# Recognizing a mixed hydrophobic and basic surface on an SCP2 domain

A surface that mixes nonpolar side chains with lysine and arginine poses a double problem: a binder must cover the greasy groups without stranding the charges away from water. An SCP2 domain-containing protein from Burkholderiales presented such a site, built mostly from loops, to an antibody Fv.

Target sequence: MTKIEAIKRINDRLGKPALTDKNTHFSSVVAYGTDEGWWLKIPFLTFKQDLHFVLNNEKTKSFQHLTIKGGQILSPAMKFRSTDGAADAFMTAAAPKRLIDLLQGGSKYNFTKHVVSEYRY

Starting Fv: VH: EVQLVQSGAEVKKPGASVKVSCKASGYTFIFYTYHWVRQAPGQGLEWIGGIMPLFDTPFYRRKFQGRVTMTADTSTSTVYMELSSLRSEDTAVYYCARSYELFSFSLDYWGQGTLVTVSS VL: DVQVTQSPSSLSASVGDRVTITCRSSQSINPDYGNNFFSWYLHKPGKAPQLLIYEDTVLQSGVPDRFSGSGSGTDFTLTISSLQPEDFATYYCQQDYGDTVTFGQGTKVEIK

Co-folded model of the target and the binder:
Amino acid sequence: MTKIEAIKRINDRLGKPALTDKNTHFSSVVAYGTDEGWWLKIPFLTFKQDLHFVLNNEKTKSFQHLTIKGGQILSPAMKFRSTDGAADAFMTAAAPKRLIDLLQGGSKYNFTKHVVSEYRY
Amino acid sequence: EVQLVQSGAEVKKPGASVKVSCKASGYTFIFYTYHWVRQAPGQGLEWIGGIMPLFDTPFYRRKFQGRVTMTADTSTSTVYMELSSLRSEDTAVYYCARSYELFSFSLDYWGQGTLVTVSS
Amino acid sequence: DVQVTQSPSSLSASVGDRVTITCRSSQSINPDYGNNFFSWYLHKPGKAPQLLIYEDTVLQSGVPDRFSGSGSGTDFTLTISSLQPEDFATYYCQQDYGDTVTFGQGTKVEIK
Repeated sequence: MTKIEAIKRINDRLGKPALTDKNTHFSSVVAYGTDEGWWLKIPFLTFKQDLHFVLNNEKTKSFQHLTIKGGQILSPAMKFRSTDGAADAFMTAAAPKRLIDLLQGGSKYNFTKHVVSEYRY
Repeated sequence: EVQLVQSGAEVKKPGASVKVSCKASGYTFIFYTYHWVRQAPGQGLEWIGGIMPLFDTPFYRRKFQGRVTMTADTSTSTVYMELSSLRSEDTAVYYCARSYELFSFSLDYWGQGTLVTVSS
Repeated sequence: DVQVTQSPSSLSASVGDRVTITCRSSQSINPDYGNNFFSWYLHKPGKAPQLLIYEDTVLQSGVPDRFSGSGSGTDFTLTISSLQPEDFATYYCQQDYGDTVTFGQGTKVEIK
């Protein structure tokens, strides 16, 4: 599943072009230490905008669509770990129904409430 | 070189307002959060509040809510704190400081301080 | 508001002494947000405060390794393993909780 294909599938189901390349962060499962999961890098300049995340898993042939309204994660209390003008987060694919930022020194934010739908392919 | 340079000392009457400036240089201004901390004579450090310039989002200690305003001007890399309805107990050195990172509350660089004296 | 109690309020020590300063927070967990961190600062009269330790235990760049931070939950400690002449100052801990910051009341470290 590619970013372009996922955007098309989501927009088709929504019946409108809600997702674009610019407002959608696409992540496939990657290795991280002894874990595997989704790495997110969210540029600070995008935090005021409505954001879409697509968490793709090639092993399960599925992806999850998350939505975050502009400003929802815009607070110093979020305490994201960050580099080069972007917030970093990592969520383990071992617990796909508990999408918690597990980076050491990171937000520990639970993204699960932002899941809108799951797709199979 | 990271620098925070504050405006000069101020003498005010009770009931007046004061606005202190803090100009940043040597780094990307909008990727940090700025805080204001004061120290009254013989007292410890007291956090007043802060602002995230990138998001134009101030946040204040509850004690100061309603009489403090923090603003930022990204074109001049400057943050401001205005404290109104001044009383003698507001006499203090006022520091600006920046966070270690945008989402951090650890203050790694500080301005030189601005003495505000409130007297009748 | 979170209360942060720092102890002792003052202490007298000699050069070479091991010094410990403690902070206790009234709350360690914000159910709406992730981590709450402690930081430690050194403050001398006429100068701006200086960050020593951030994120509970991480030494700030340029700070000597005789300074260390430790602790968990509500209880945190700054240790100076061998006090030097330049270390006579007032020390403050700081906790963040949600979007607020609270300083301890300070510990003055004086020459014995």

Residues are numbered sequentially along each chain, not by an antibody scheme. All structures were computed, and every statement about binding is a prediction from a modeled interface, not a measurement. Each mutant was compared with the working design, the best one up to that point.

## The heavy-chain loops around target P76

The predicted effect of heavy-chain F103→I was much weaker binding. From CDR-H3, the phenylalanine had nestled among target F44, F47, S75, P76, M78, K79 and F80. Isoleucine is also nonpolar, but probably could not fill the space of a flat ring. The mutant gave no reliable pose in which to check this.

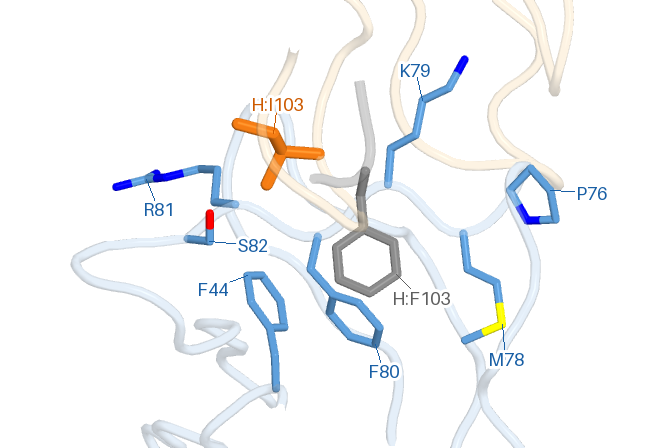
Heavy-chain F103→I, with the old side chain gray, the new one orange, and target residues including F44, P76 and F80 blue. Only one of the repeated predictions is pictured each time, with dashes for its possible hydrogen bonds; only those that persist from model to model count as bonds in the text.

Heavy-chain F105→V was evaluated next, and gave a looser predicted binder than the working design. This CDR-H3 ring had rested against target P76 and K79. Valine could not be placed with confidence, but may have been too short to reach the proline ring and the lysine's hydrocarbon stem.

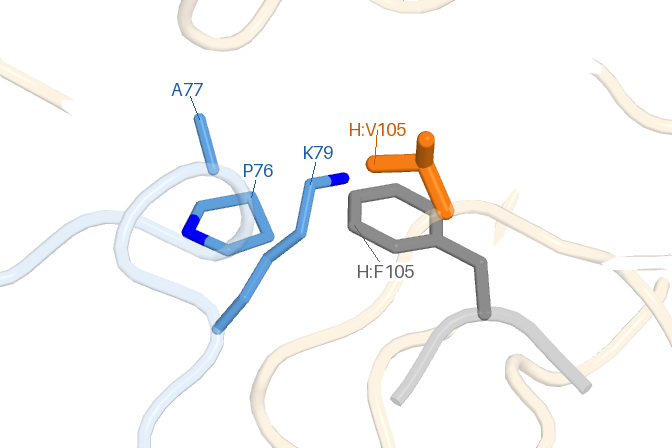
Heavy-chain F105→V beside target P76, A77 and K79.

In silico, heavy-chain F55→R lowered predicted affinity sharply. The CDR-H2 phenylalanine had lain against target F47, K48 and L74. The new geometry was uncertain, though a positive charge would plausibly be unwelcome between nonpolar residues and a lysine.

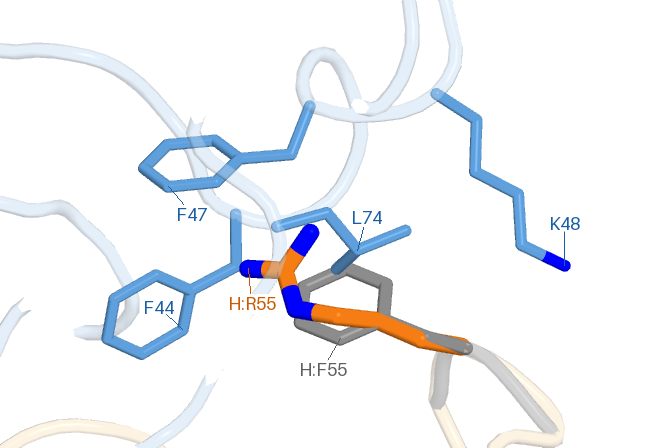
Heavy-chain F55→R, laid onto the earlier pose, near target F44, F47, K48 and L74.

Heavy-chain F105→E was expected to disfavor complex formation. Glutamate could in principle pair with target K79, but no dependable pose emerged to support that. As with valine, the simplest inference was that the ring's packing on target P76 and K79 was missed.

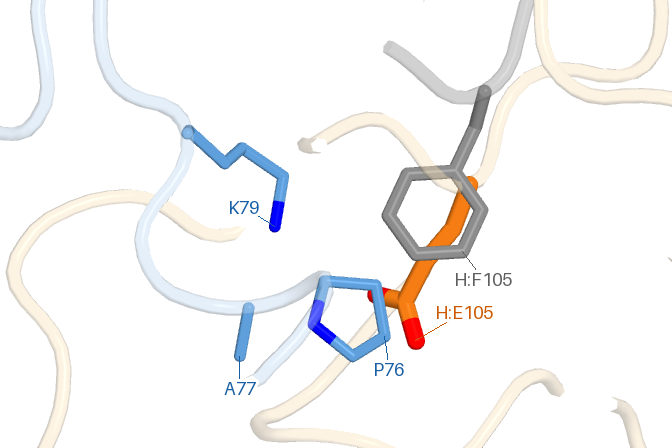
Heavy-chain F105→E beside target P76, A77 and K79.

## The light-chain CDR-L1 loop

The light-chain G34→E change hurt predicted binding. Glycine had only grazed target S107 and K108, and the glutamate's position remained unresolved. Despite the nearby positive charge, this loop may have needed glycine's small size or backbone freedom. The starting Fv remained the working design.

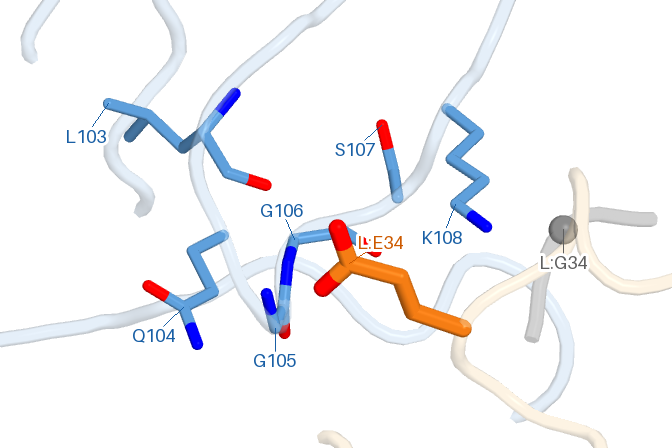
Light-chain G34→E, laid onto the earlier pose, near target G105, G106, S107 and K108.

The expected effect of light-chain I29→S was stronger binding, and this mutant became the working design. Neither residue made steady contact with the target, so the benefit was presumably indirect. Light-chain N35 shifted its packing from target K108 to G105, heavy-chain F31 reached target L45, and the heavy-chain L54 backbone gained a hydrogen bond to target K48. Heavy-chain M52 and F103 lost their packing on target S75.

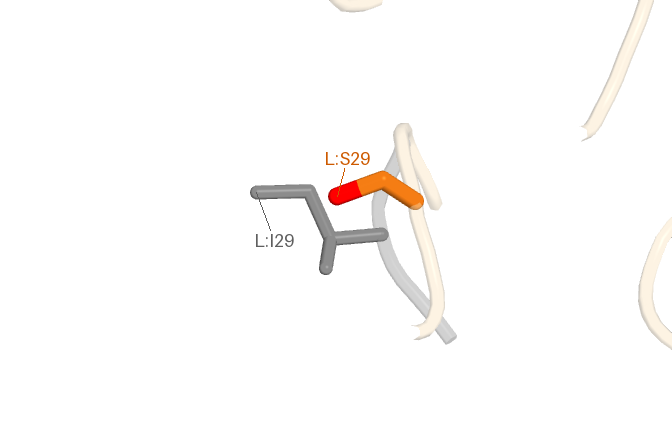
Light-chain I29→S, with the old binder laid onto the new pose and no target residue close enough to draw.

## Aromatic side chains on both chains

When heavy-chain F103→N was evaluated, the result was a far looser predicted binder. In the working design, the ring touched target F44, F47, K79 and F80, whereas asparagine yielded no trustworthy pose. With both a polar and an aliphatic replacement faring badly, the site appeared to need a large aromatic group.

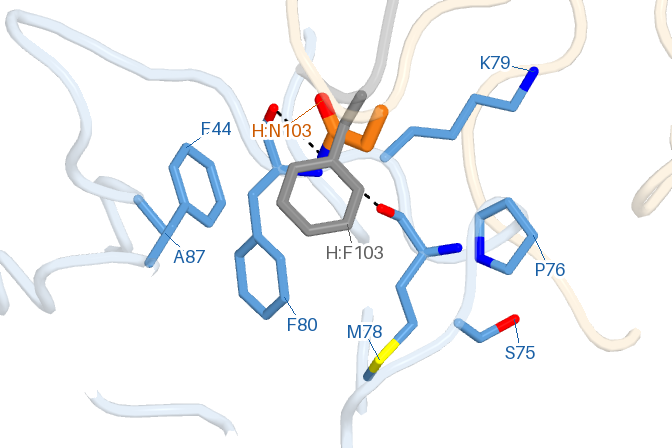
Heavy-chain F103→N among target F44, P76, M78, K79 and F80.

In silico, light-chain Y33→F left predicted affinity about the same and was not kept. Tyrosine had merely brushed target A77, S107 and K108, while phenylalanine settled against target A77 and M78. The hydroxyl therefore seemed dispensable, and the closer packing brought no net advantage.

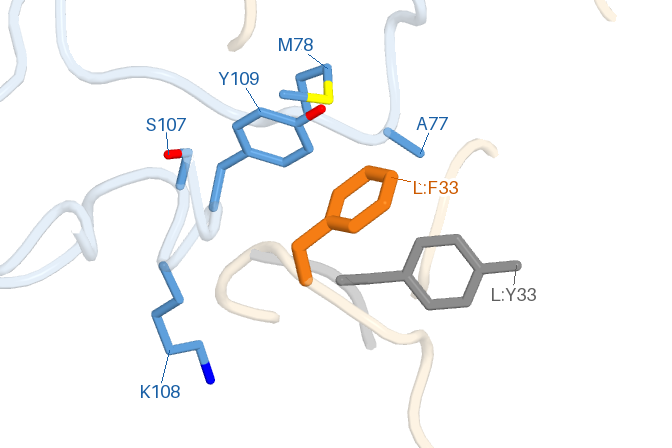
Light-chain Y33→F near target A77, M78, S107 and K108.

## The heavy-chain contacts along the target helix

Heavy-chain F55→L was predicted to leave complex formation unaffected, and phenylalanine was retained. The ring's contacts with target F47, K48 and L74 gave way to leucine contacts with target L74 and S75, while light-chain F37 picked up target G105. Unlike arginine, leucine kept the position nonpolar, which apparently sufficed in this setting.

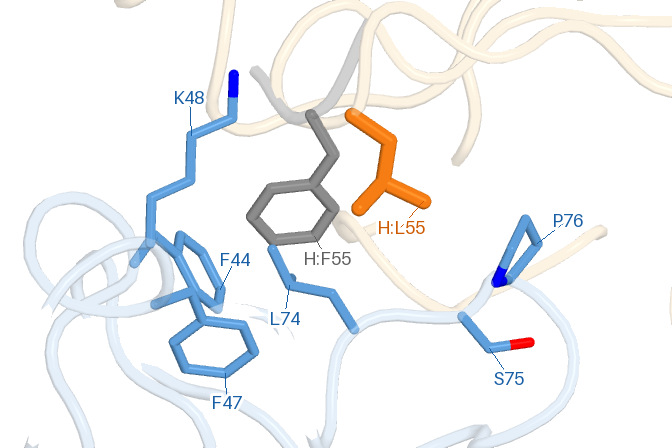
Heavy-chain F55→L near target F47, K48, L74 and S75.

The heavy-chain L54→V change greatly helped predicted binding and was carried forward. Valine still touched target F44 in the helix, but the backbone hydrogen bond to target K48 passed from heavy-chain position 54 to F55, which also reached target F44. Heavy-chain F31 traded target L45 for D84, and heavy-chain E101 lost its bond to the target S82 side chain. The shorter, β-branched valine may have let its aromatic neighbor seat more closely against the helix.

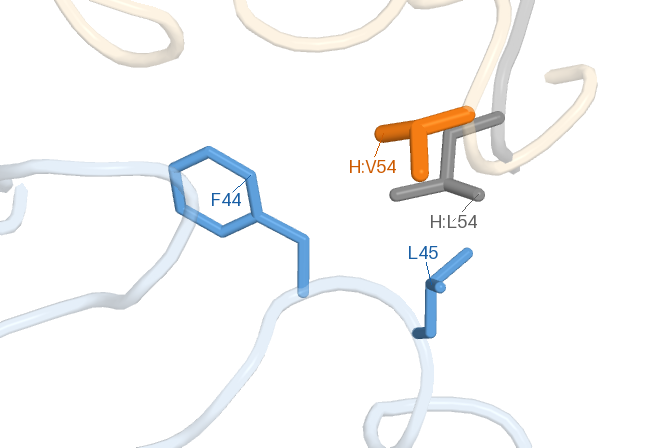
Heavy-chain L54→V beside target F44 and L45.

Made together, heavy-chain F31→R and V54→I were predicted to give weaker binding, and neither was kept. In CDR-H1, phenylalanine had covered target F44, D84 and G85, but arginine found no lasting contact. Isoleucine only skimmed target F44. Despite new packing elsewhere, heavy-chain E101 lost its salt bridge to target R81 and its bond to the target S82 backbone. Poorer coverage of the helix was a plausible cause, though the two changes could not be judged separately.

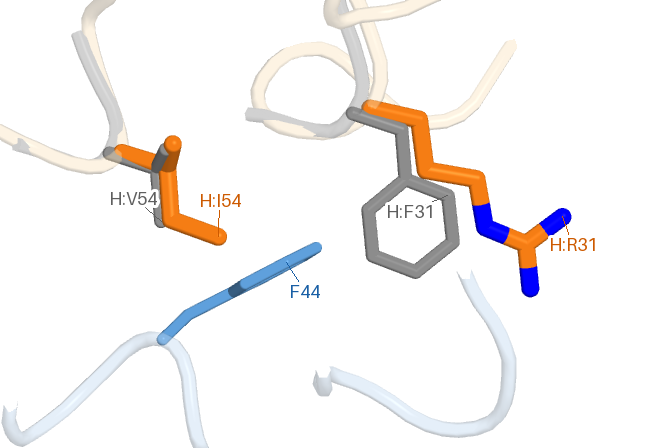
Heavy-chain F31→R and V54→I near target F44, with the old binder laid onto the new pose.

## CDR-H3 and the loop bearing target R81

Heavy-chain Y100→R and S104→I were evaluated together and gave a tighter predicted binder, which became the working design. Heavy-chain position 100 had no steady target contact before or after. Isoleucine, unlike the serine it replaced, leaned on target R81, whose hydrocarbon stem can accept nonpolar packing. A backbone hydrogen bond to target K79 appeared at heavy-chain F103 and disappeared at light-chain N35, which now bonded to the target G105 backbone. The new packing offered one explanation, but neither change was tested alone.

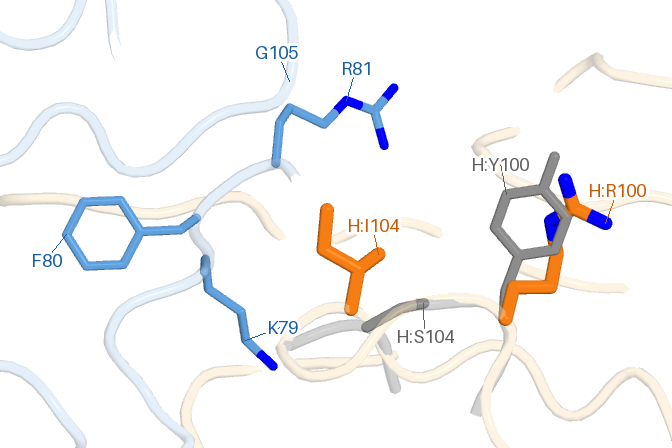
Heavy-chain Y100→R and S104→I near target K79, F80, R81 and G105.

In silico, heavy-chain F59→L with E101→Q lowered predicted affinity, and the pair was set aside. Leucine preserved the ring's contact with target P76. Glutamine kept the hydrogen bond to the target S82 backbone, but lost both the bond to that serine's side chain and the salt bridge to target R81. The missing charge was the more evident suspect, although a cost from the smaller leucine could not be excluded.

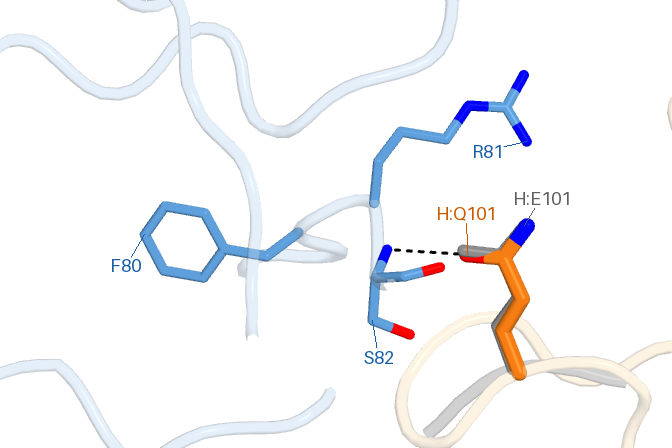
Heavy-chain E101→Q beside target F80, R81 and S82.

## The surroundings of target F44 and G105

Heavy-chain F55→L, now made in the updated working design, was expected to disfavor complex formation and was not adopted. Leucine held on to target F47 and L74 and kept the backbone bond to target K48, but lost target F44. The ring had gained that contact only with heavy-chain L54→V, which may explain why the same change had earlier been tolerated.

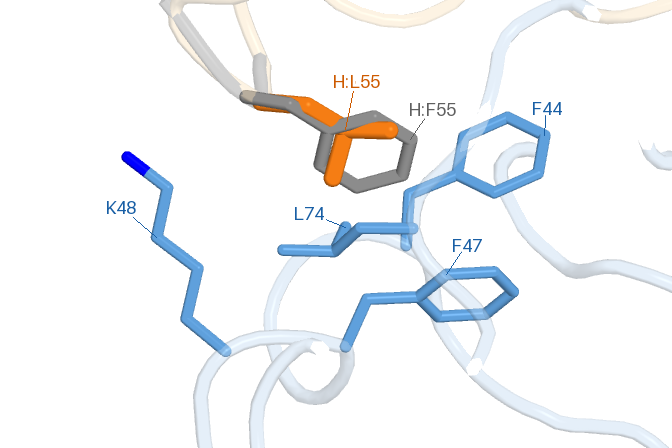
Heavy-chain F55→L near target F44, F47, K48 and L74.

The heavy-chain F31→Y change was neutral for predicted binding, so phenylalanine stayed. Both rings lay against target F44, D84 and G85, suggesting that there was room for a hydroxyl but little use for one.

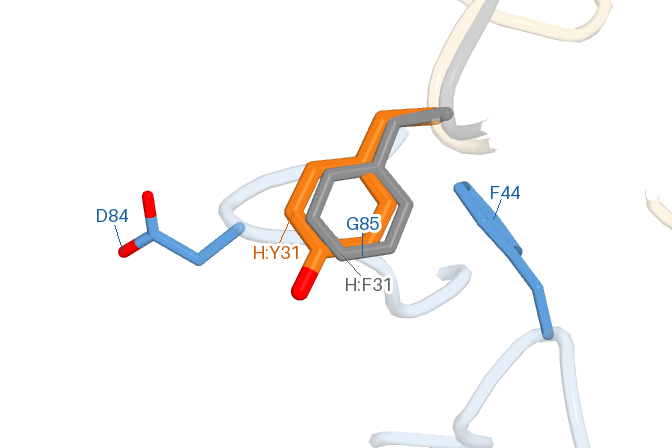
Heavy-chain F31→Y beside target F44, D84 and G85.

With light-chain F37→D, binding was expected to be neither stronger nor weaker, and the working design stood. Aspartate gave up the ring's contact with target G105 and formed no steady replacement, even with target R81 nearby. Light-chain G34 also lost its backbone bond to target K108. These contacts apparently contributed little on balance.

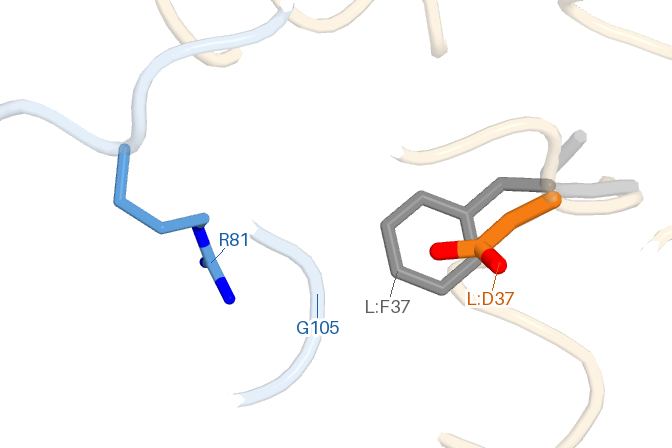
Light-chain F37→D near target R81 and G105.

Heavy-chain L102→M, on evaluation, was predicted to bind about as tightly as the working design and was not retained. Methionine maintained the packing on target F44 and added a backbone hydrogen bond to target S82. Other contacts shifted both ways, with heavy-chain F103 exchanging target P76 for F44. Either nonpolar side chain seemed adequate here.

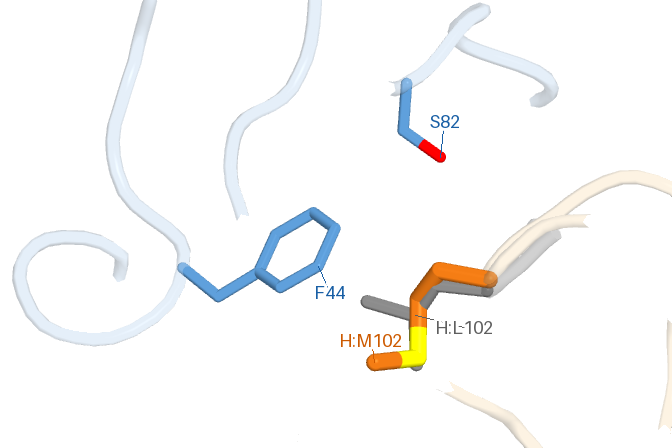
Heavy-chain L102→M beside target F44 and S82.

## The interface as a whole

The best design carried light-chain I29→S and heavy-chain L54→V, Y100→R and S104→I. It was predicted to bind far better than the starting Fv, and its interface was modeled with confidence.

Final Fv: VH: EVQLVQSGAEVKKPGASVKVSCKASGYTFIFYTYHWVRQAPGQGLEWIGGIMPVFDTPFYRRKFQGRVTMTADTSTSTVYMELSSLRSEDTAVYYCARSRELFIFSLDYWGQGTLVTVSS VL: DVQVTQSPSSLSASVGDRVTITCRSSQSSNPDYGNNFFSWYLHKPGKAPQLLIYEDTVLQSGVPDRFSGSGSGTDFTLTISSLQPEDFATYYCQQDYGDTVTFGQGTKVEIK

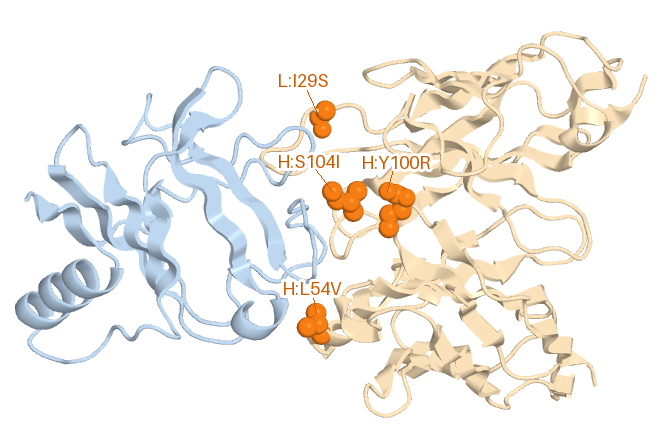
The final complex, with the target pale blue, the binder pale orange, and side chains that differ from the start as orange spheres.

The predictions favored an aromatic center: heavy-chain F103 against target F47 and the L74 to F80 stretch, heavy-chain F105 on target P76, and heavy-chain F55 spanning target F44, F47 and L74. Beside these, they preferred a compact valine at heavy-chain 54, and accepted phenylalanine or tyrosine at heavy-chain 31 and leucine or methionine at heavy-chain 102.

In the favored model, acidic groups met the basic loop, with heavy-chain E101 and light-chain E55 pairing with target R81, and light-chain D96 with target K79. Heavy-chain R100 and I104 were favored as a pair. On the light chain, the predictions preferred serine at 29 and glycine at 34, while 33 and 37 tolerated the changes tried. They argued against replacing the central rings with smaller or charged groups and, less certainly because the changes came in pairs, against arginine at heavy-chain 31 or removal of the charge at heavy-chain 101.